# Mutating a minibinder against a PepSY domain-containing protein

The starting design is a 91-residue helical minibinder that lies against a PepSY domain-containing protein from Actinomycetota. Every structure and effect described here is a computed prediction, with no binding measurement behind it.

Target sequence: MDEDHIREHAEKHGKATVAGDLKTAGSDLTPEAVDQAPEVMKAMPRELTGSEVTRVEKDGDAYVAIIEYSGDGAETKVASKWEEREGRHRIVDLRVL

Starting design: SNEAANFALRAGNLTPEEPYVALKVIAEGEELIDRVENKLKTASGERRKELKKILKALKEILEKLYSTRPSLEQMKEMLKIVRELRKLVNQ

Structure prediction before any mutation:
């Protein structure tokens, strides 16, 4: 797992979230991360118009990708922690910054 | 189309239960599919046959979710089935 692959995957995840592509966005989440989604979505703009991965940092064997979501004239940064699960990178933790 | 999920995500509201249950089915189902596929790389005999049946069932559940608009009750049943299949995969 390297930073460039995580950045690309996090970019696709952000775009899927903006587009409401549940299959793609939901497939990136672990069940634990899904339990956090209600609180994260509550803190985000109601109508998303864009996303950008602004930073990727290594955290032990994981990577944290900061995704900035925009909409309704506002921006919200979400820290997504990515780990390998069953041969695929998945989000194991979400945090609104 | 993921219209139900789009509504929940765009509304920013935790009250509608349907998109949240749908996300759980997807997250648990897709992870379990990956686990079964990994196990099939080395499985043989009756276990391999069992894992193939489980994989088929998981794929059918998710395809139905993606291609139709299941009711909340149907999605809760899908989640229950995914969790029962997880027990079989883990044991």
């Amino acid at each position: 797992m390297d930073e460039d692959h995580i950045r690309e995957h996090a970019e696709k995840h952000g775009k899927a979230t903006v587009a409401g592509d549940l299959k793609t966005a939901g497939s990136d989440l672990t069940p634990e991360a899904v339990d956090q989604a209600p609180e994260v979505m509550k803190a985000m703009p109601r109508e998303l118009t864009g996303s950008e991965v602004t930073r990727v940092e290594k955290d032990g064997d994981a990577y944290v990708a900061i995704i900035e979501y925009s909409g309704d004239g506002a921006e919200t940064k979400v820290a997504s922690k990515w780990e390998e699960r069953e041969g695929r990178h998945r989000i194991v933790d979400l945090r609104v910054l | 189309s993921n219209e139900a999920a789009n509504f929940a995500l765009r509304a920013g509201n935790l009250t509608p239960e349907e998109p949240y249950v749908a996300l759980k089915v997807i997250a648990e189902g897709e992870e379990l599919i990956d686990r079964v596929e990994n196990k099939l790389k080395t499985a043989s005999g009756e276990r391999r046959k069992e894992l193939k049946k489980i994989l088929k069932a998981l794929k059918e559940i998710l395809e139905k979710l993606y291609s139709t608009r299941p009711s909340l009750e149907q999605m809760k049943e899908m989640l229950k089935i995914v969790r029962e299949l997880r027990k079989l995969v883990n044991q």

The binder's second helix makes most of the interface. At one end, its Tyr20, Leu23, Lys24, Ile26, Ala27 and Glu28 cover a largely nonpolar surface formed by target Leu22, Gly26, Pro31, Val34 and Pro38, with target Asp35 as a polar partner. Further along, binder Glu31, Asp34, Arg35 and Asn38 meet a charged patch of target Glu86, Arg88 and Arg90. The binder's first helix, the following loop and Tyr66 in the third helix add contacts around the edge.

Each design is made from the baseline, the best design so far, and compared with it. Mutations always refer to the binder.

## Design 1: Tyr66→Trp

Tyr66, in the third helix, rests against target Lys23. With tryptophan in its place, the binder is predicted to bind more weakly.

The larger ring still reaches that lysine, and binder Glu30 gains a salt bridge to target Arg88. These contacts do not explain the loss, though tryptophan may fit the space less comfortably. Tyrosine stays.

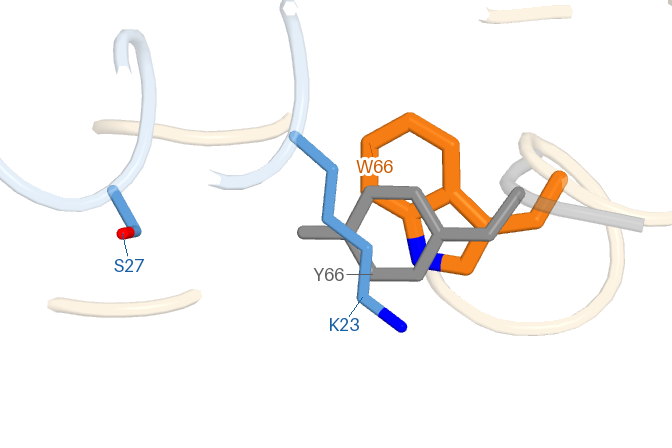
Tyr66→Trp beside target Lys23 and Ser27, with the old side chain in gray, the new one in orange and target residues in blue. Dashes in these pictures mark polar contacts in a single prediction; the discussion ignores those that don't recur across predictions.

## Design 2: Asn2→Glu/Leu9→Ile

Asn2, in the first helix, touches target Leu22, while Leu9, in the loop, lies against target Met41. Predicted binding is essentially unchanged by the pair.

Neither new side chain holds a steady contact, and binder Glu30 settles against target Ser27. The original contacts probably contribute little, unless this small gain offsets their loss. Neither mutation is kept.

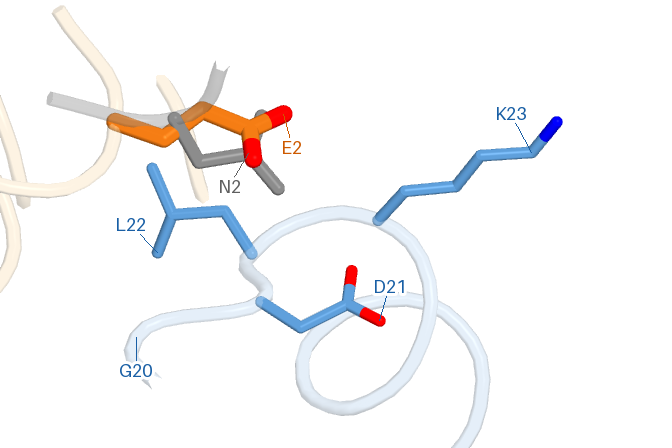
Asn2→Glu with target Gly20, Asp21, Leu22 and Lys23.

## Design 3: Glu31→Lys

Glu31 sits in the second helix against target Arg90. Reversing its charge makes the modelled interaction much weaker.

No reliable pose emerges, so the lysine's contacts cannot be read. Repulsion is a plausible cause, since it brings a positive charge toward target Arg90 and nearby Arg85. The baseline stands.

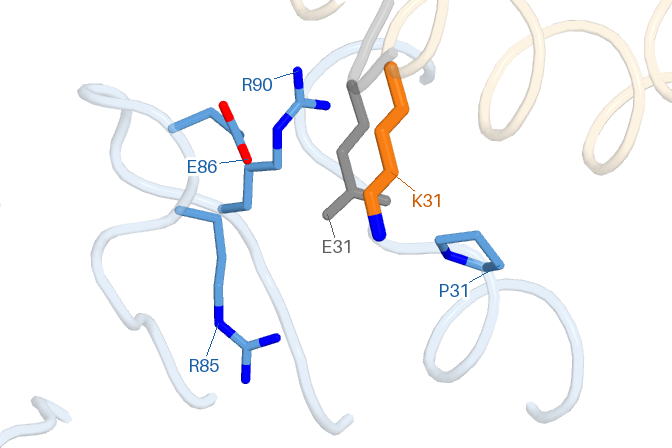
Glu31→Lys among target Pro31, Arg85, Glu86 and Arg90.

## Design 4: Arg10→Lys/Ser67→Thr

Arg10, in the loop, hydrogen-bonds to the backbone of target Val18, whereas Ser67, in the third helix, has no lasting target contact. This design comes out level with the baseline in the prediction.

Lys10 loses the hydrogen bond, and Thr67 finds no partner either. The arginine's bond seems dispensable, perhaps because water readily replaces a polar contact at the rim. The pair is not carried forward.

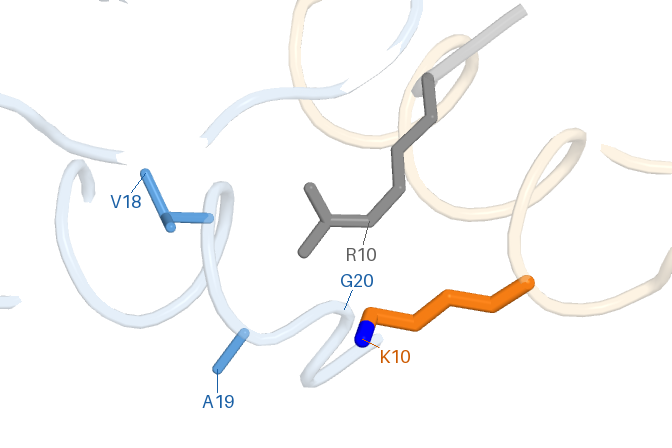
Arg10→Lys near target Val18, Ala19 and Gly20, with the old binder overlaid on the new pose.

## Design 5: Asn2→Leu

Here the asparagine touching target Leu22 becomes nonpolar. The mutation is expected neither to help nor to hurt appreciably.

The pose shifts, and Leu2 makes no stable contact. Two leucines could pack well together, but a residue so near the chain's end may be too mobile to hold that arrangement. Asn2 remains.

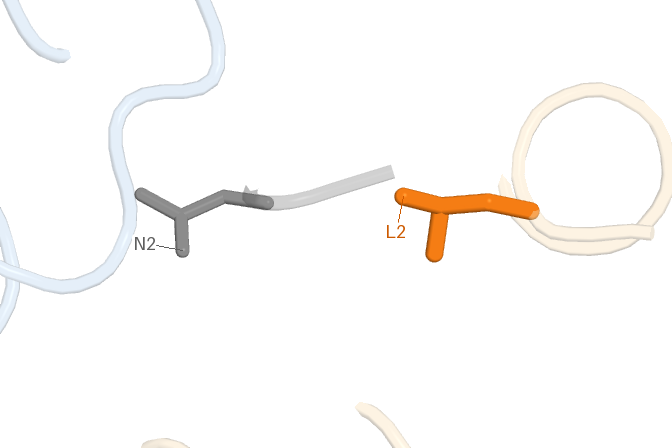
Asn2→Leu with the old binder overlaid on the new pose and no target residue close enough to draw.

## Design 6: Ala27→Pro/Glu30→Val

Both positions are in the second helix, where Ala27 fits against target Pro31 and Glu30 only grazes target Ser27 and Arg90. Predicted binding is sharply reduced.

The model cannot place this binder with confidence. Proline lacks the backbone NH needed for helical hydrogen bonding, and branched valine is a mediocre helix former, so either could disturb the main binding helix. Their effects cannot be separated, and both are dropped.

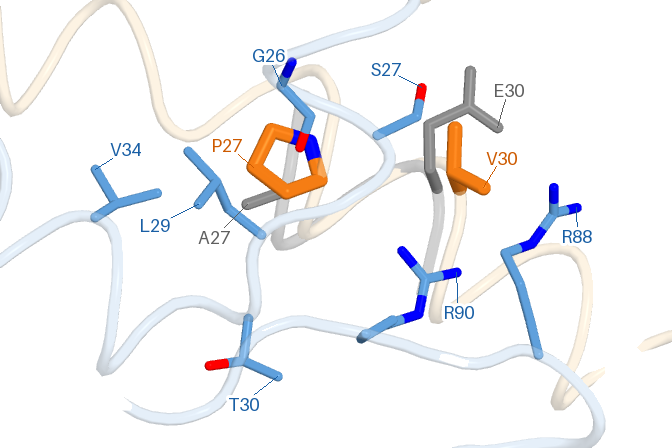
Ala27→Pro/Glu30→Val overlaid on the baseline pose, near target Gly26, Ser27, Thr30, Val34 and Arg90.

## Design 7: Asn2→Glu

Glutamate now replaces Asn2, the neighbor of target Leu22, without an accompanying mutation. The modelled interaction stays about as strong.

Glu2 has no persistent partner. Since acidic and nonpolar replacements both give up the contact at no evident cost, position 2 appears to matter little. The baseline is retained.

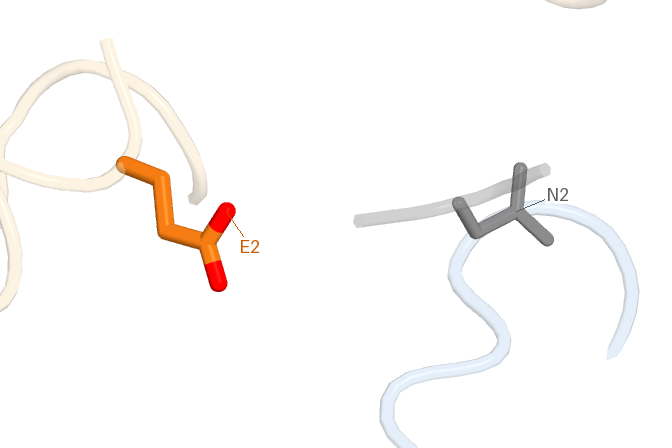
Asn2→Glu with the old binder overlaid on the new pose and no target residue within drawing range.

## Design 8: Arg35→Asn

Arg35, in the second helix, lies along target Glu86 and forms a salt bridge with it. The asparagine version falls behind in the prediction.

Asn35 still touches the glutamate, but the salt bridge is gone. The pose moves, bringing binder Glu31 against target Pro31 and parting binder Leu23 from target Leu22. Arginine's charge and reach probably help hold the whole helix in position, and it stays.

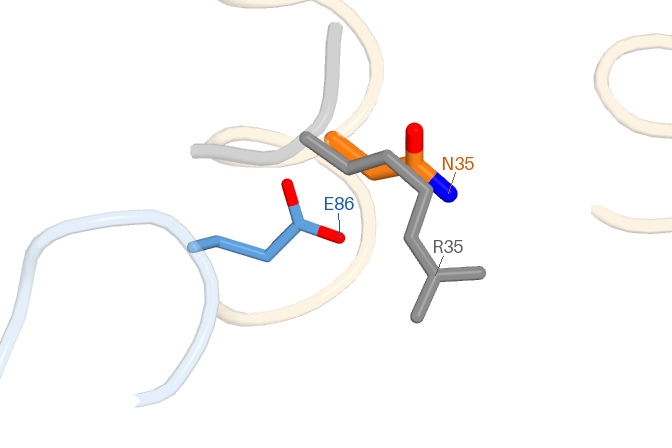
Arg35→Asn next to target Glu86.

## Design 9: Tyr66→Gln

The ring resting on target Lys23 gives way to a flexible polar side chain. This mutation is expected to hurt binding.

Gln66 keeps the lysine contact. Binder Ile26 and Glu30 also reach target Ser27, and Glu30 pairs with target Arg88, so the added contacts evidently do not compensate. With both tryptophan and glutamine behind, tyrosine's particular size and shape may suit this spot. It is retained.

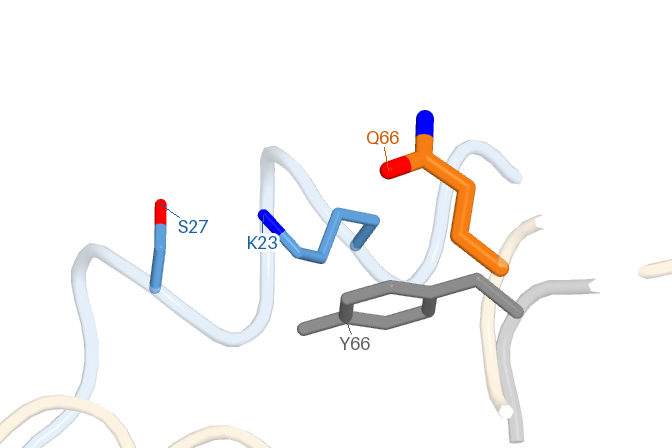
Tyr66→Gln beside target Lys23 and Ser27.

## Design 10: Lys24→Leu/Asp34→Lys

In the second helix, Lys24 leans on target Val34 and forms a salt bridge with target Asp35. Binder Asp34 sits against target Arg88 and pairs with both it and Arg90. The double mutant is predicted to bind far more weakly.

Its pose is too uncertain to interpret. Leucine cannot preserve the charge pairing at position 24, and lysine at 34 would face positive charges. Either could account for the loss, and neither is adopted.

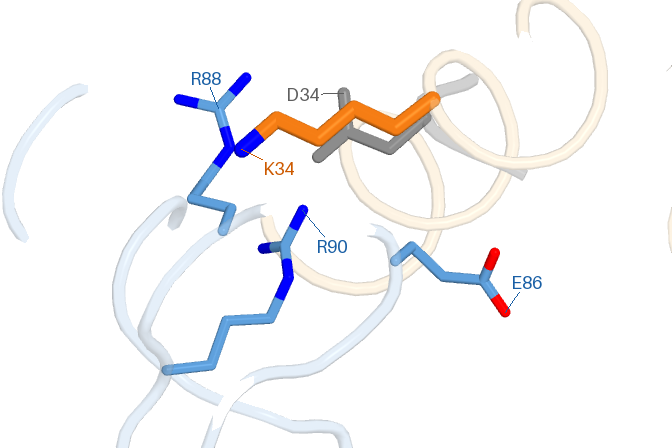
Asp34→Lys near target Glu86, Arg88 and Arg90, with the variant overlaid on the baseline pose.

## Design 11: Glu28→Ile/Glu31→Lys

These glutamates lie a helical turn apart, Glu28 against target Pro31 and Glu31 against target Arg90. Replacing both puts the design far behind in the prediction.

Again there is no dependable pose. Glu31→Lys alone produces a large predicted loss, so this shows only that Ile28 does not rescue it. Both mutations are discarded.

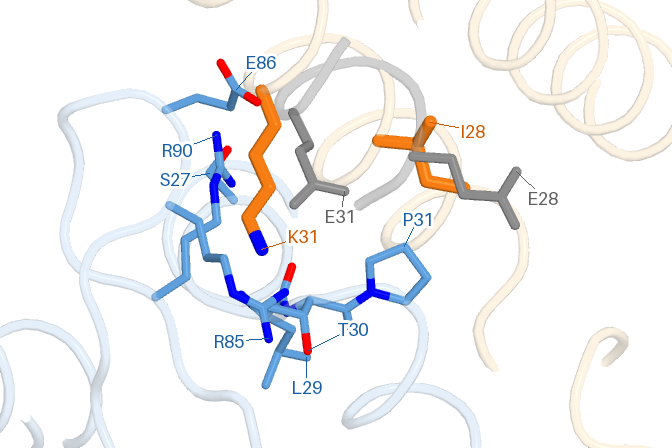
Glu28→Ile/Glu31→Lys overlaid on the baseline pose, near target Thr30, Pro31, Arg85, Glu86 and Arg90.

## Design 12: Glu30→Tyr/Arg35→Glu

Glu30 brushes target Ser27 and Arg90, and Arg35 makes the salt bridge to target Glu86. With these mutations, the modelled interaction gets much weaker.

In a shifted pose, Tyr30 lies on target Ser27 and binder Asp34 meets target Glu86, which Glu35 scarcely reaches. Replacing an attractive charge pair with a repulsive one is a likely cause, consistent with the Arg35→Asn result, but the tyrosine may share responsibility. The baseline holds.

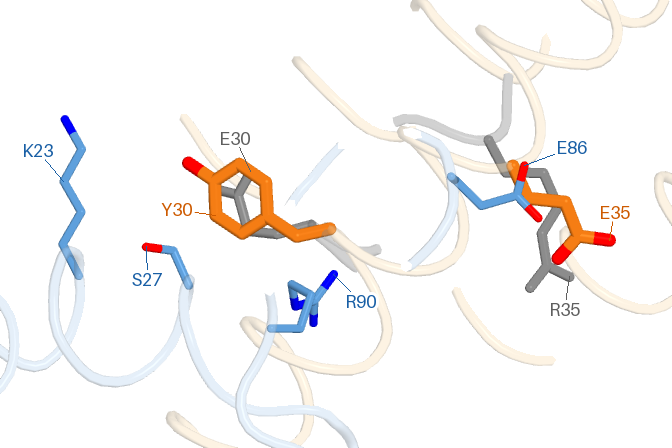
Glu30→Tyr/Arg35→Glu with target Lys23, Ser27, Glu86 and Arg90.

## Design 13: Glu31→Leu

Glu31, which touches target Arg90 without a steady salt bridge, becomes leucine. The binder is predicted to bind more tightly.

The pose adjusts, and Leu31 nestles among target Pro31, Arg85, Glu86 and Arg90. Charged side chains have nonpolar stems, and together with the proline ring these seem to form a pocket for leucine. That reading also fits the lysine result, as a positive charge would be unwelcome here even though a negative one is unnecessary. This design becomes the baseline.

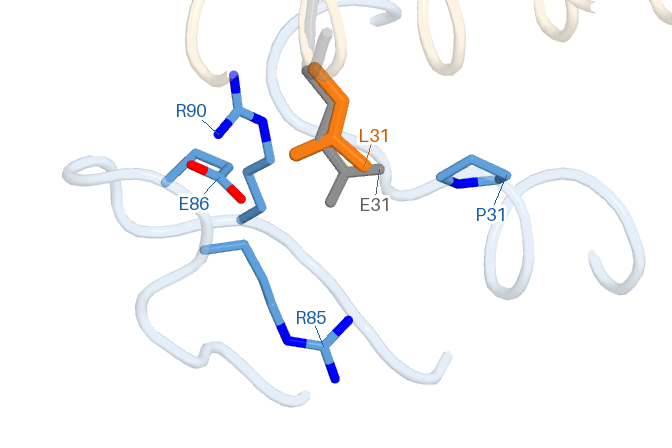
Glu31→Leu among target Pro31, Arg85, Glu86 and Arg90.

## Design 14: Glu30→Pro

In the Leu31 baseline, Glu30 still makes only glancing contact with target Ser27 and Arg90. Proline here greatly reduces predicted binding.

Binder Pro30 and Ile26 touch target Ser27, but binder Ala27 trades target Pro31 for Leu29, and binder Lys24 loses both target Val34 and its salt bridge to target Asp35. Proline probably distorts the helix, displacing side chains more than a turn away. Glu30 stays.

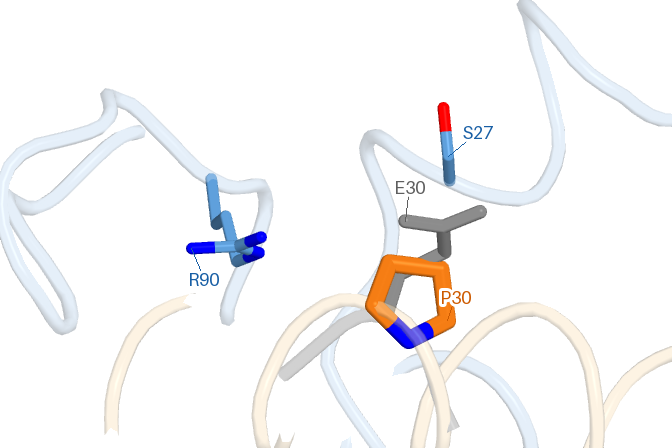
Glu30→Pro near target Ser27 and Arg90.

## Design 15: Asn6→Asp

In the current baseline, Asn6 of the first helix rests against target Arg46. Giving it a negative charge leaves predicted binding about the same.

Asp6 forms no salt bridge or other steady contact, while binder Ala4 comes to touch target Leu22. The first helix seems loosely placed, able to exchange one edge contact for another. The mutation is not kept.

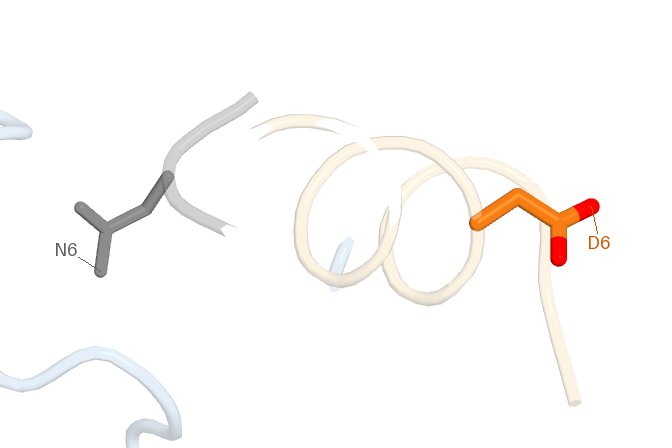
Asn6→Asp with the old binder overlaid on the new pose and no target residue near enough to show.

## Design 16: Arg10→Lys/Pro19→Gln

Arg10 now only skims target Met41, and Pro19, early in the second helix, has no regular target contact. Together the mutations improve predicted binding.

The new side chains make only faint contacts, Lys10 with target Ala19 through Leu22 and Gln19 with target Met41. The clearer change is in the binder's loop as the pose shifts. Its Leu9 meets target Leu22, and its Ala11 settles against target Gly20, forming a backbone-to-backbone hydrogen bond.

Removing the proline may let the loop rearrange. However, Pro19→Gln is never tested alone, and the earlier neutral design containing Lys10 has a different background, so the credit belongs to the pair. Both are carried forward.

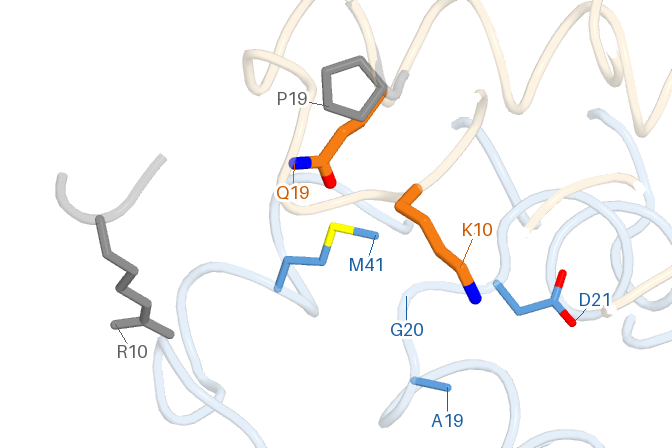
Arg10→Lys/Pro19→Gln near target Ala19, Gly20, Asp21 and Met41, with the old binder overlaid on the new pose.

## The final design

The best design combines Arg10→Lys/Pro19→Gln/Glu31→Leu. It comes out far ahead of the start in the prediction, and its interface is modelled with confidence.

Final sequence: SNEAANFALKAGNLTPEEQYVALKVIAEGELLIDRVENKLKTASGERRKELKKILKALKEILEKLYSTRPSLEQMKEMLKIVRELRKLVNQ

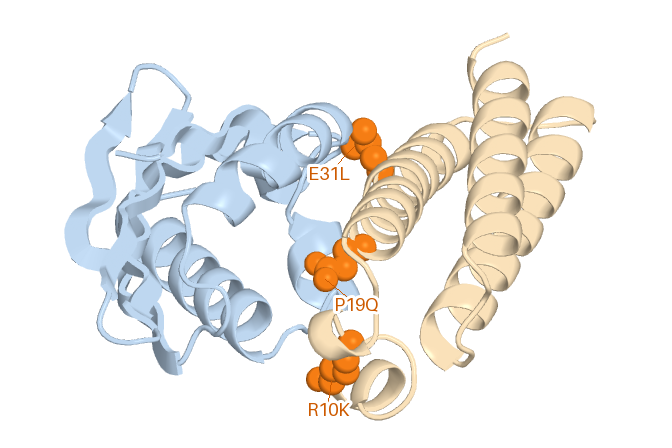
The final complex, with the target in pale blue, the binder in pale orange and the side chains of Lys10, Gln19 and Leu31 as orange spheres.

## What this target wants from a binder

The predictions favor an unbroken helix spanning the target's nonpolar surface and its charged patch. Binder Tyr20, Leu23, Ile26 and Ala27 supply aromatic and aliphatic cover for target Leu22, Gly26, Pro31, Val34 and Pro38, while binder Tyr20 and Lys24 engage target Asp35. Support for these residues comes mainly from their contacts, as none is mutated alone.

At the charged patch, the models prefer a nonpolar leucine at binder position 31 and a long, positive side chain at 35 for target Glu86. They also retain an acid at 34 for target Arg88 and Arg90, and Asn38 as a hydrogen-bonding partner for target Glu86. Around the edge, they favor tyrosine at 66 against target Lys23 and a loop that lies along target Gly20 and Leu22, as it does with Lys10 and Gln19 together. The substitutions tried at binder positions 2 and 6 offer no predicted gain.

The predictions argue against lysine at 31, loss of the positive charge at 35, tryptophan or glutamine at 66, and proline in the middle of the binding helix. Designs that combine a charge reversal at 34 or 35 with another mutation also fall far behind, so those reversals are best avoided.